A binder to the flagellar secretion chaperone FliS has to cover nonpolar side chains spread over several helices while accommodating the acidic and basic groups around them. Burying the first is generally favorable, but burying a charge without a partner is costly. None of these binders was made or assayed, so every structure and binding effect is a prediction.

Target sequence: MIAQQYETQKVLSASPMELILMLYDGALRSLSQALAAFDLADDIERMNGIHEQLLRAQDFITELACSLDIERGGELAEQLNRLYEFMLHHLAVANSEKQRKPVEDVKSMLTELRNSWSQAMERVPREEQPEPVPVDRTGSFRISG

Starting minibinder: MLQEALEKLESGEGGAPEAALEQLKAVQRKFKKAKAENDLDEDEEYDALVELLREERERRARQ

The starting design, with three helices, is the current lead at the outset. All mutations are in the binder, and target residues are labelled as such.

## Mutant 1

K to I at position 25, Q to N at 28 and L to I at 53 give a mutant far inferior by the score. No reliable pose emerges. In the current lead, Q28 hydrogen-bonds to the backbone of target L12, S13 and S15; the shorter asparagine may fall short, though any of the three mutations could be responsible.

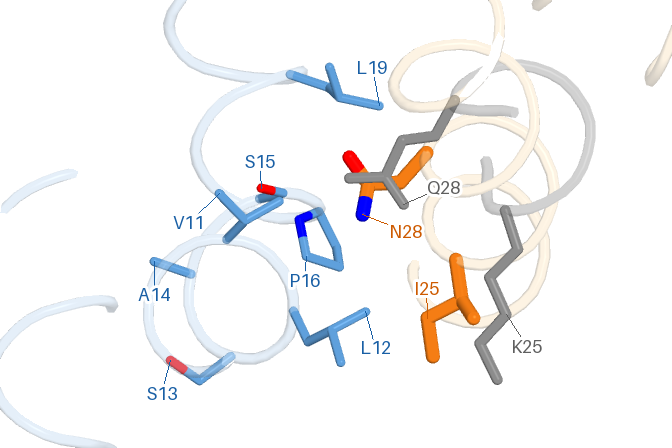
Positions 25 (K to I) and 28 (Q to N) near target S13 and P16, with old side chains gray, new ones orange and target residues blue. Dashes in these pictures mark polar contacts in a single prediction; the text counts only contacts that most of the models share.

## Mutant 2

With S to A at position 11, L to M at 24 and K to N at 32, the mutant is superior by the score and becomes the current lead. M24 keeps leucine's packing against target P16, L19 and I20, and A11 only grazes target R123. Where K32 brushed target S13, N32 rests on it and hydrogen-bonds to the backbone of target A14. A compact amide plausibly suits this loop, although its contribution is not isolated.

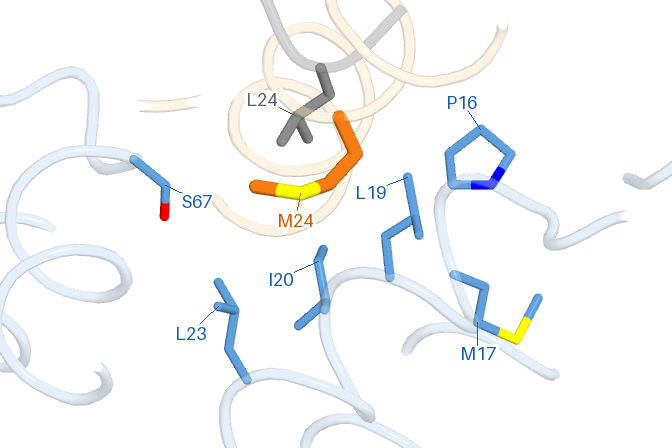
L to M at position 24, among target P16, L19 and I20.

## Mutant 3

L to I at position 9, E to Y at 10 and K to L at 25 prove far inferior by the score. The complex cannot be placed confidently. L9 had nestled against target L76, S116 and W117, and E10 had hydrogen-bonded to target S116, so the changes in shape may unseat helix 1.

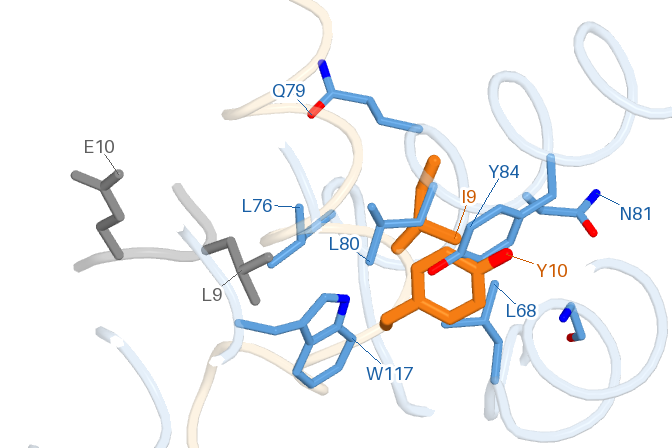
Positions 9 (L to I) and 10 (E to Y), overlaid on the earlier pose with target L76 and W117.

## Mutant 4

Combining A to H at position 5 with N to R at 32 is far inferior by the score. There is no dependable pose. Histidine may crowd target L76, Q79, L80 and L83, which A5 just reaches, and arginine may be too long to repeat N32's backbone hydrogen bond.

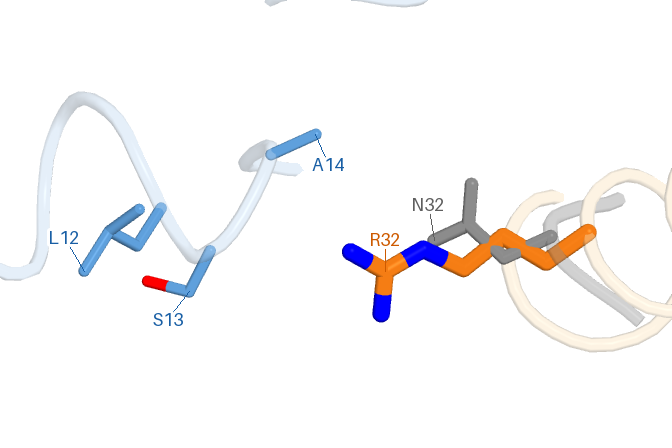
N to R at position 32, beside target L12, S13 and A14.

## Mutant 5

P to V at position 17 and L to I at 21 are superior by the score, and both enter the current lead. V17 lies against target W117, as proline did. Position 21 keeps target P16 and M17 but trades target I20 for V124, while binder A20 picks up target I20. The nonpolar surfaces may simply mesh better, despite binder R54 losing its salt bridge to target E63.

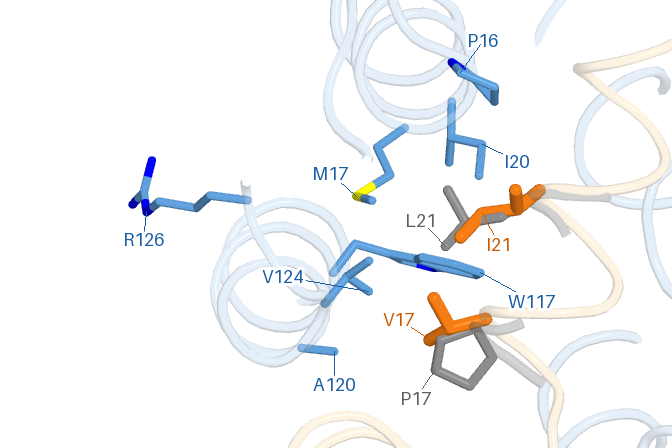
Positions 17 (P to V) and 21 (L to I), near target M17, W117 and V124.

## Mutant 6

Q to L at position 23 with L to Y at 53 comes out far inferior by the score. Y53 retains target L23 and E63 and adds a hydrogen bond to target S67, from which position 23 largely withdraws. Binder L2, E10 and A16 all lose contacts, suggesting that the new bond comes at a cost to the overall fit.

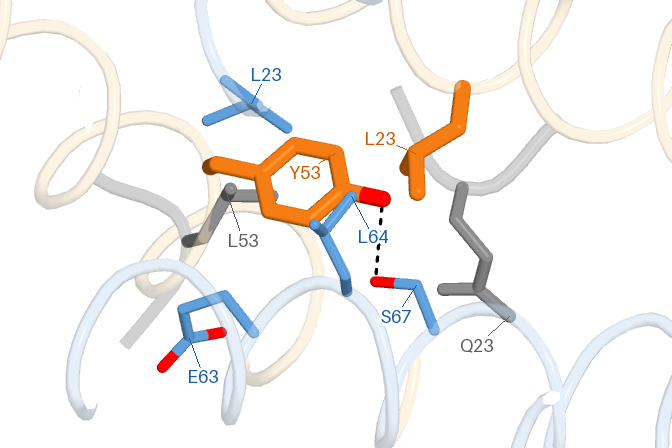
Positions 23 (Q to L) and 53 (L to Y), near target L23, E63 and S67.

## Mutant 7

The mutant carrying K to Y at position 35 and L to R at 53 is far inferior by the score. Y35 and R53 gain hydrogen bonds to the backbone of target K10 and C66, respectively. However, R53 leaves target L23, and that nonpolar contact may be worth more than the new bonds.

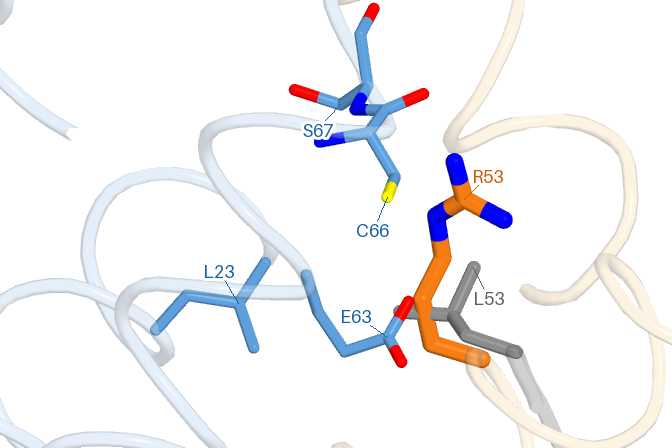
L to R at position 53, with target L23, E63 and C66.

## Mutant 8

L to I at position 6 and M to Q at 24 make a far inferior design by the score. I6 exchanges target L113 for S116, and Q24 loses methionine's contacts with target L19 and L23. A polar amide probably suits this greasy patch poorly, though both sites give up leucine partners.

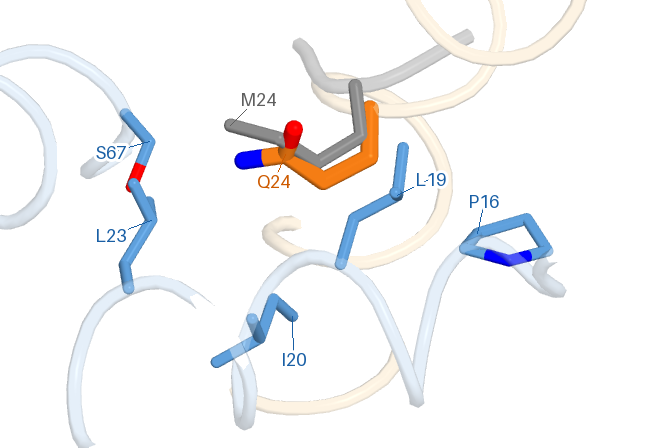
M to Q at position 24, near target L19, I20 and L23.

## Mutant 9

L to P at position 2, K to R at 8 and Y to D at 46 are together superior by the score; all three join the current lead. P2 keeps only target L83, and R8 preserves lysine's salt bridge to target E75 and hydrogen bond to target Q79. D46 surrenders most of tyrosine's broad packing, keeping target F60, but pairs with target R29. Binder D43 and R54 also gain salt bridges, to target R56 and E63, so better charge matching may explain the result.

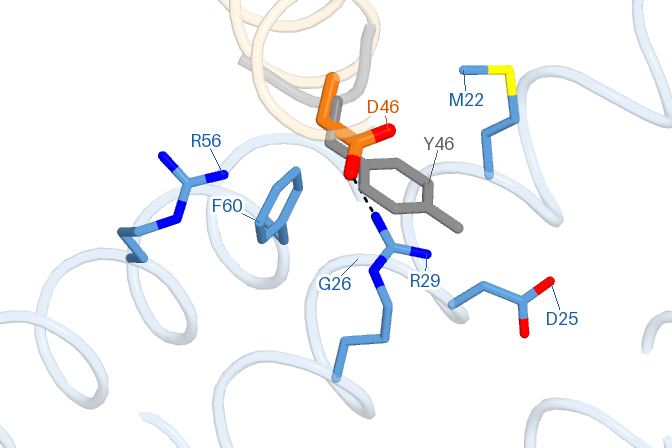
Y to D at position 46, near target R29, R56 and F60.

## Mutant 10

V to I at position 27, E to A at 37 and L to F at 53 leave the design far inferior by the score. I27 meets target L19 more fully, position 37 stays off the interface, and F53 keeps leucine's partners. Small gains and losses elsewhere offer no clear explanation.

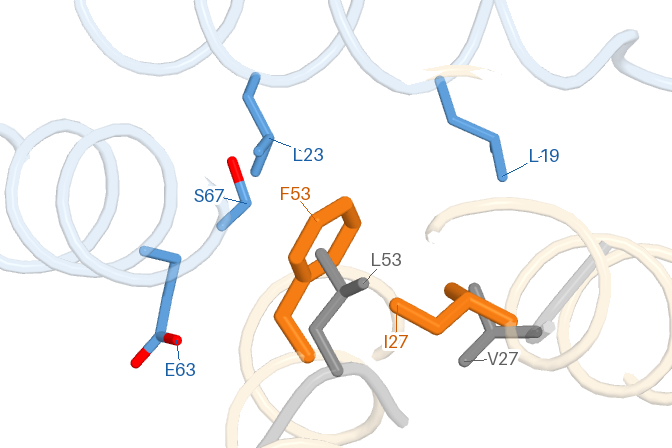
Positions 27 (V to I) and 53 (L to F), near target L19, L23 and E63.

## Mutant 11

With L to I at position 6, E to D at 10 and L to Y at 53, the result is far inferior by the score. No trustworthy pose is found. Aspartate may be too short for E10's hydrogen bond to target S116, but the other two mutations have each appeared in inferior mutants already.

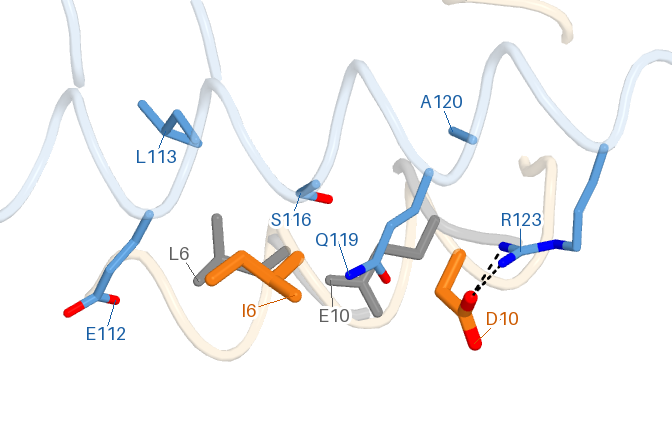
Positions 6 (L to I) and 10 (E to D), near target L113 and S116.

## Mutant 12

R to M at position 8, A to S at 19 and L to M at 49 are far inferior by the score. M8 still touches target E75 and L76 but forfeits arginine's salt bridge and hydrogen bond. M49 loses target M22, and S19's closer contact with target D69 apparently cannot compensate.

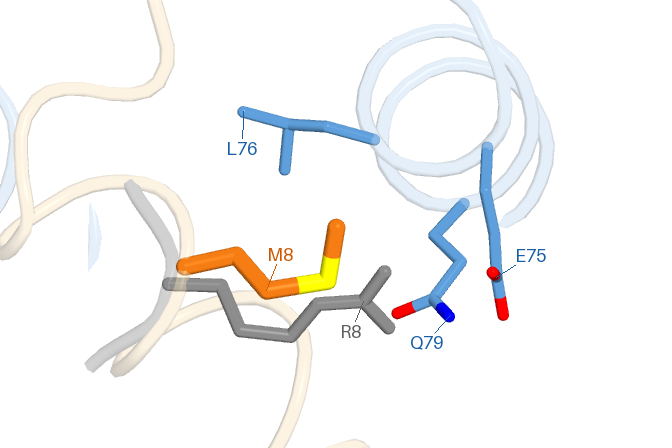
R to M at position 8, facing target E75, L76 and Q79.

## Mutant 13

M to V at position 1, A to S at 19 and D to E at 46 yield a mutant inferior by the score. E46 reaches both target R29 and R56 and packs more widely than aspartate, while S19 changes little. V1 loses target E112, and binder I21 and N32 lose target V124 and V133; these losses may outweigh the extra salt bridge.

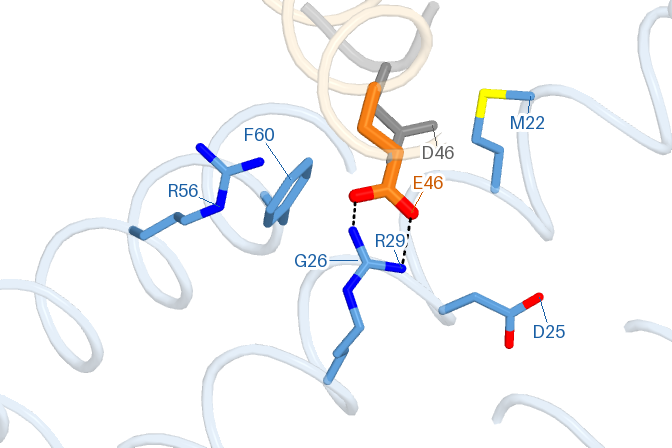
D to E at position 46, with target R29, R56 and F60.

## Mutant 14

K to A at position 35, D to N at 47 and R to D at 54 rank far inferior by the score. The binder shifts on the target. Gone are K35's hydrogen bond to the backbone of target L12, D47's salt bridge to target R56, and R54's to target D59 and E63. Removing so many polar anchors at once probably allows the move.

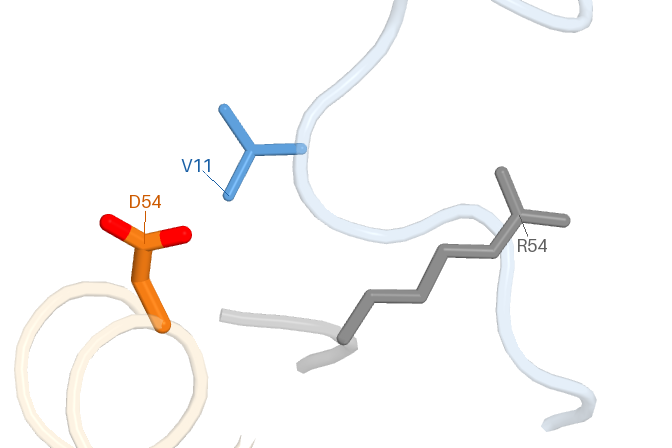
R to D at position 54 with target V11, the old binder overlaid on the new pose.

## Mutant 15

For M to Q at position 1, R to L at 8 and Q to A at 23, the outcome is inferior by the score. Q1 lets go of target M109, E112 and L113, while A23 still meets target S67. Like methionine, L8 packs without bonding to target E75 or Q79, again suggesting that this site prefers a cation.

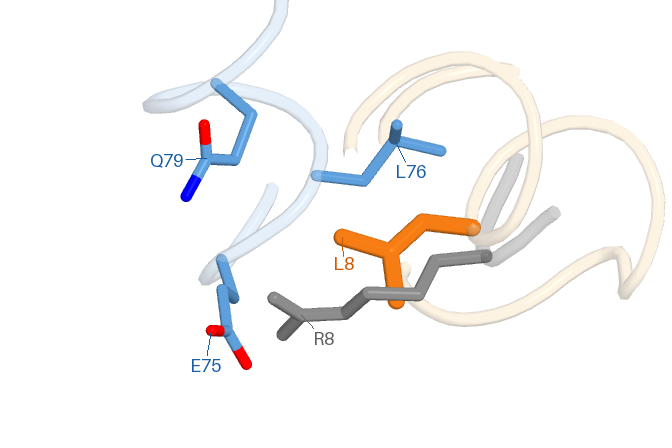
R to L at position 8, beside target E75, L76 and Q79.

## Mutant 16

M to L at position 24, Q to L at 28 and R to M at 57 turn out far inferior by the score. The pose is uncertain. Leucine served at 24 in the starting design, so suspicion falls more on replacing Q28, hydrogen-bonded to the backbone of target A14, and R57, paired with target E63.

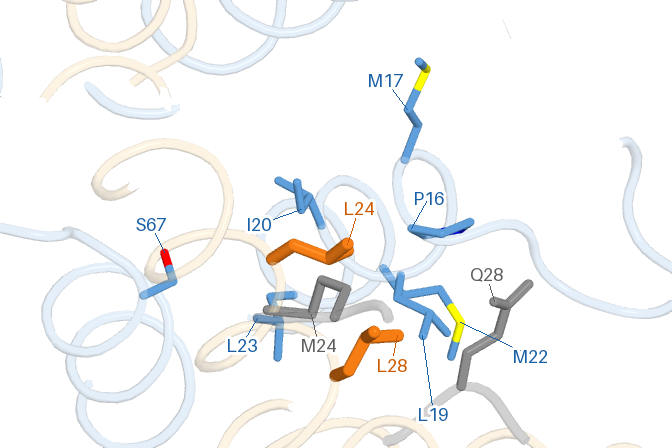
Positions 24 (M to L) and 28 (Q to L), overlaid on the earlier pose with target P16 and L19.

## Mutant 17

A to F at position 16, A to E at 20 and R to E at 54 are about level with the current lead by the score, and are not kept. F16 extends beyond target L76 to L68, A77, L80 and W117. E20 adds hydrogen bonds to target S67 and the backbone of target D69. E54 replaces two salt bridges with a like charge near target E63, which may cancel those gains.

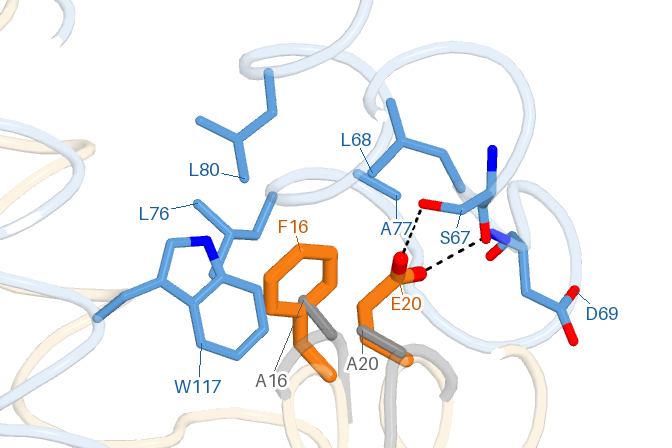
Positions 16 (A to F) and 20 (A to E), near target S67, L76 and W117.

## What FliS asks of a binder

The best design is mutant 9, which also carries the mutations of mutants 2 and 5 and is far superior to the start by the score.

Final sequence: MPQEALERLEAGEGGAVEAAIEQMKAVQRKFNKAKAENDLDEDEEDDALVELLREERERRARQ

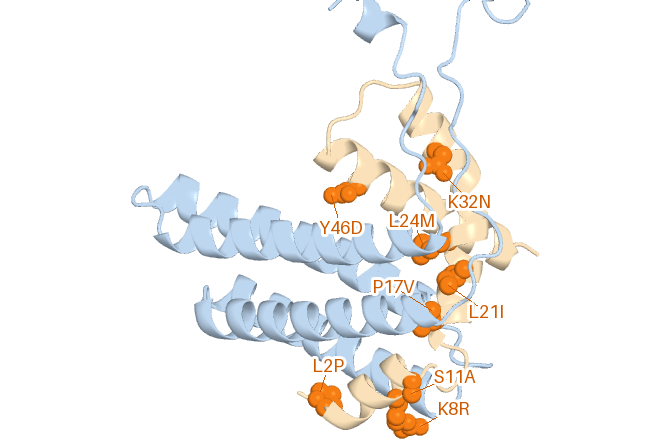
The final complex, with the target pale blue, the binder pale orange and side chains that differ from the start as orange spheres.

Because no mutation was tried alone, preferences at individual positions remain inferences. The predictions favor nonpolar binder side chains at the centre: L6 and L9 against target L113 and W117, and V17, I21, M24, F31, L49 and L53 over target W117 and the stretch from P16 to L23. Along the target loop from L12 to A14, they favor hydrogen-bonding side chains, namely binder Q28, N32 and K35, and binder E10 supplies a similar bond to target S116.

At the edges they favor complementary charges: a cation at binder position 8 for target E75, acids at 42, 43, 46 and 47 for target R29 and R56, and arginines at 54 and 57 for target D59 and E63.

The predictions argue against stripping these polar partners, putting a polar residue at binder position 24, or swapping L6 or L9 for isoleucine. Every mutant that replaces binder L53 is far inferior by the score, even when it adds hydrogen bonds.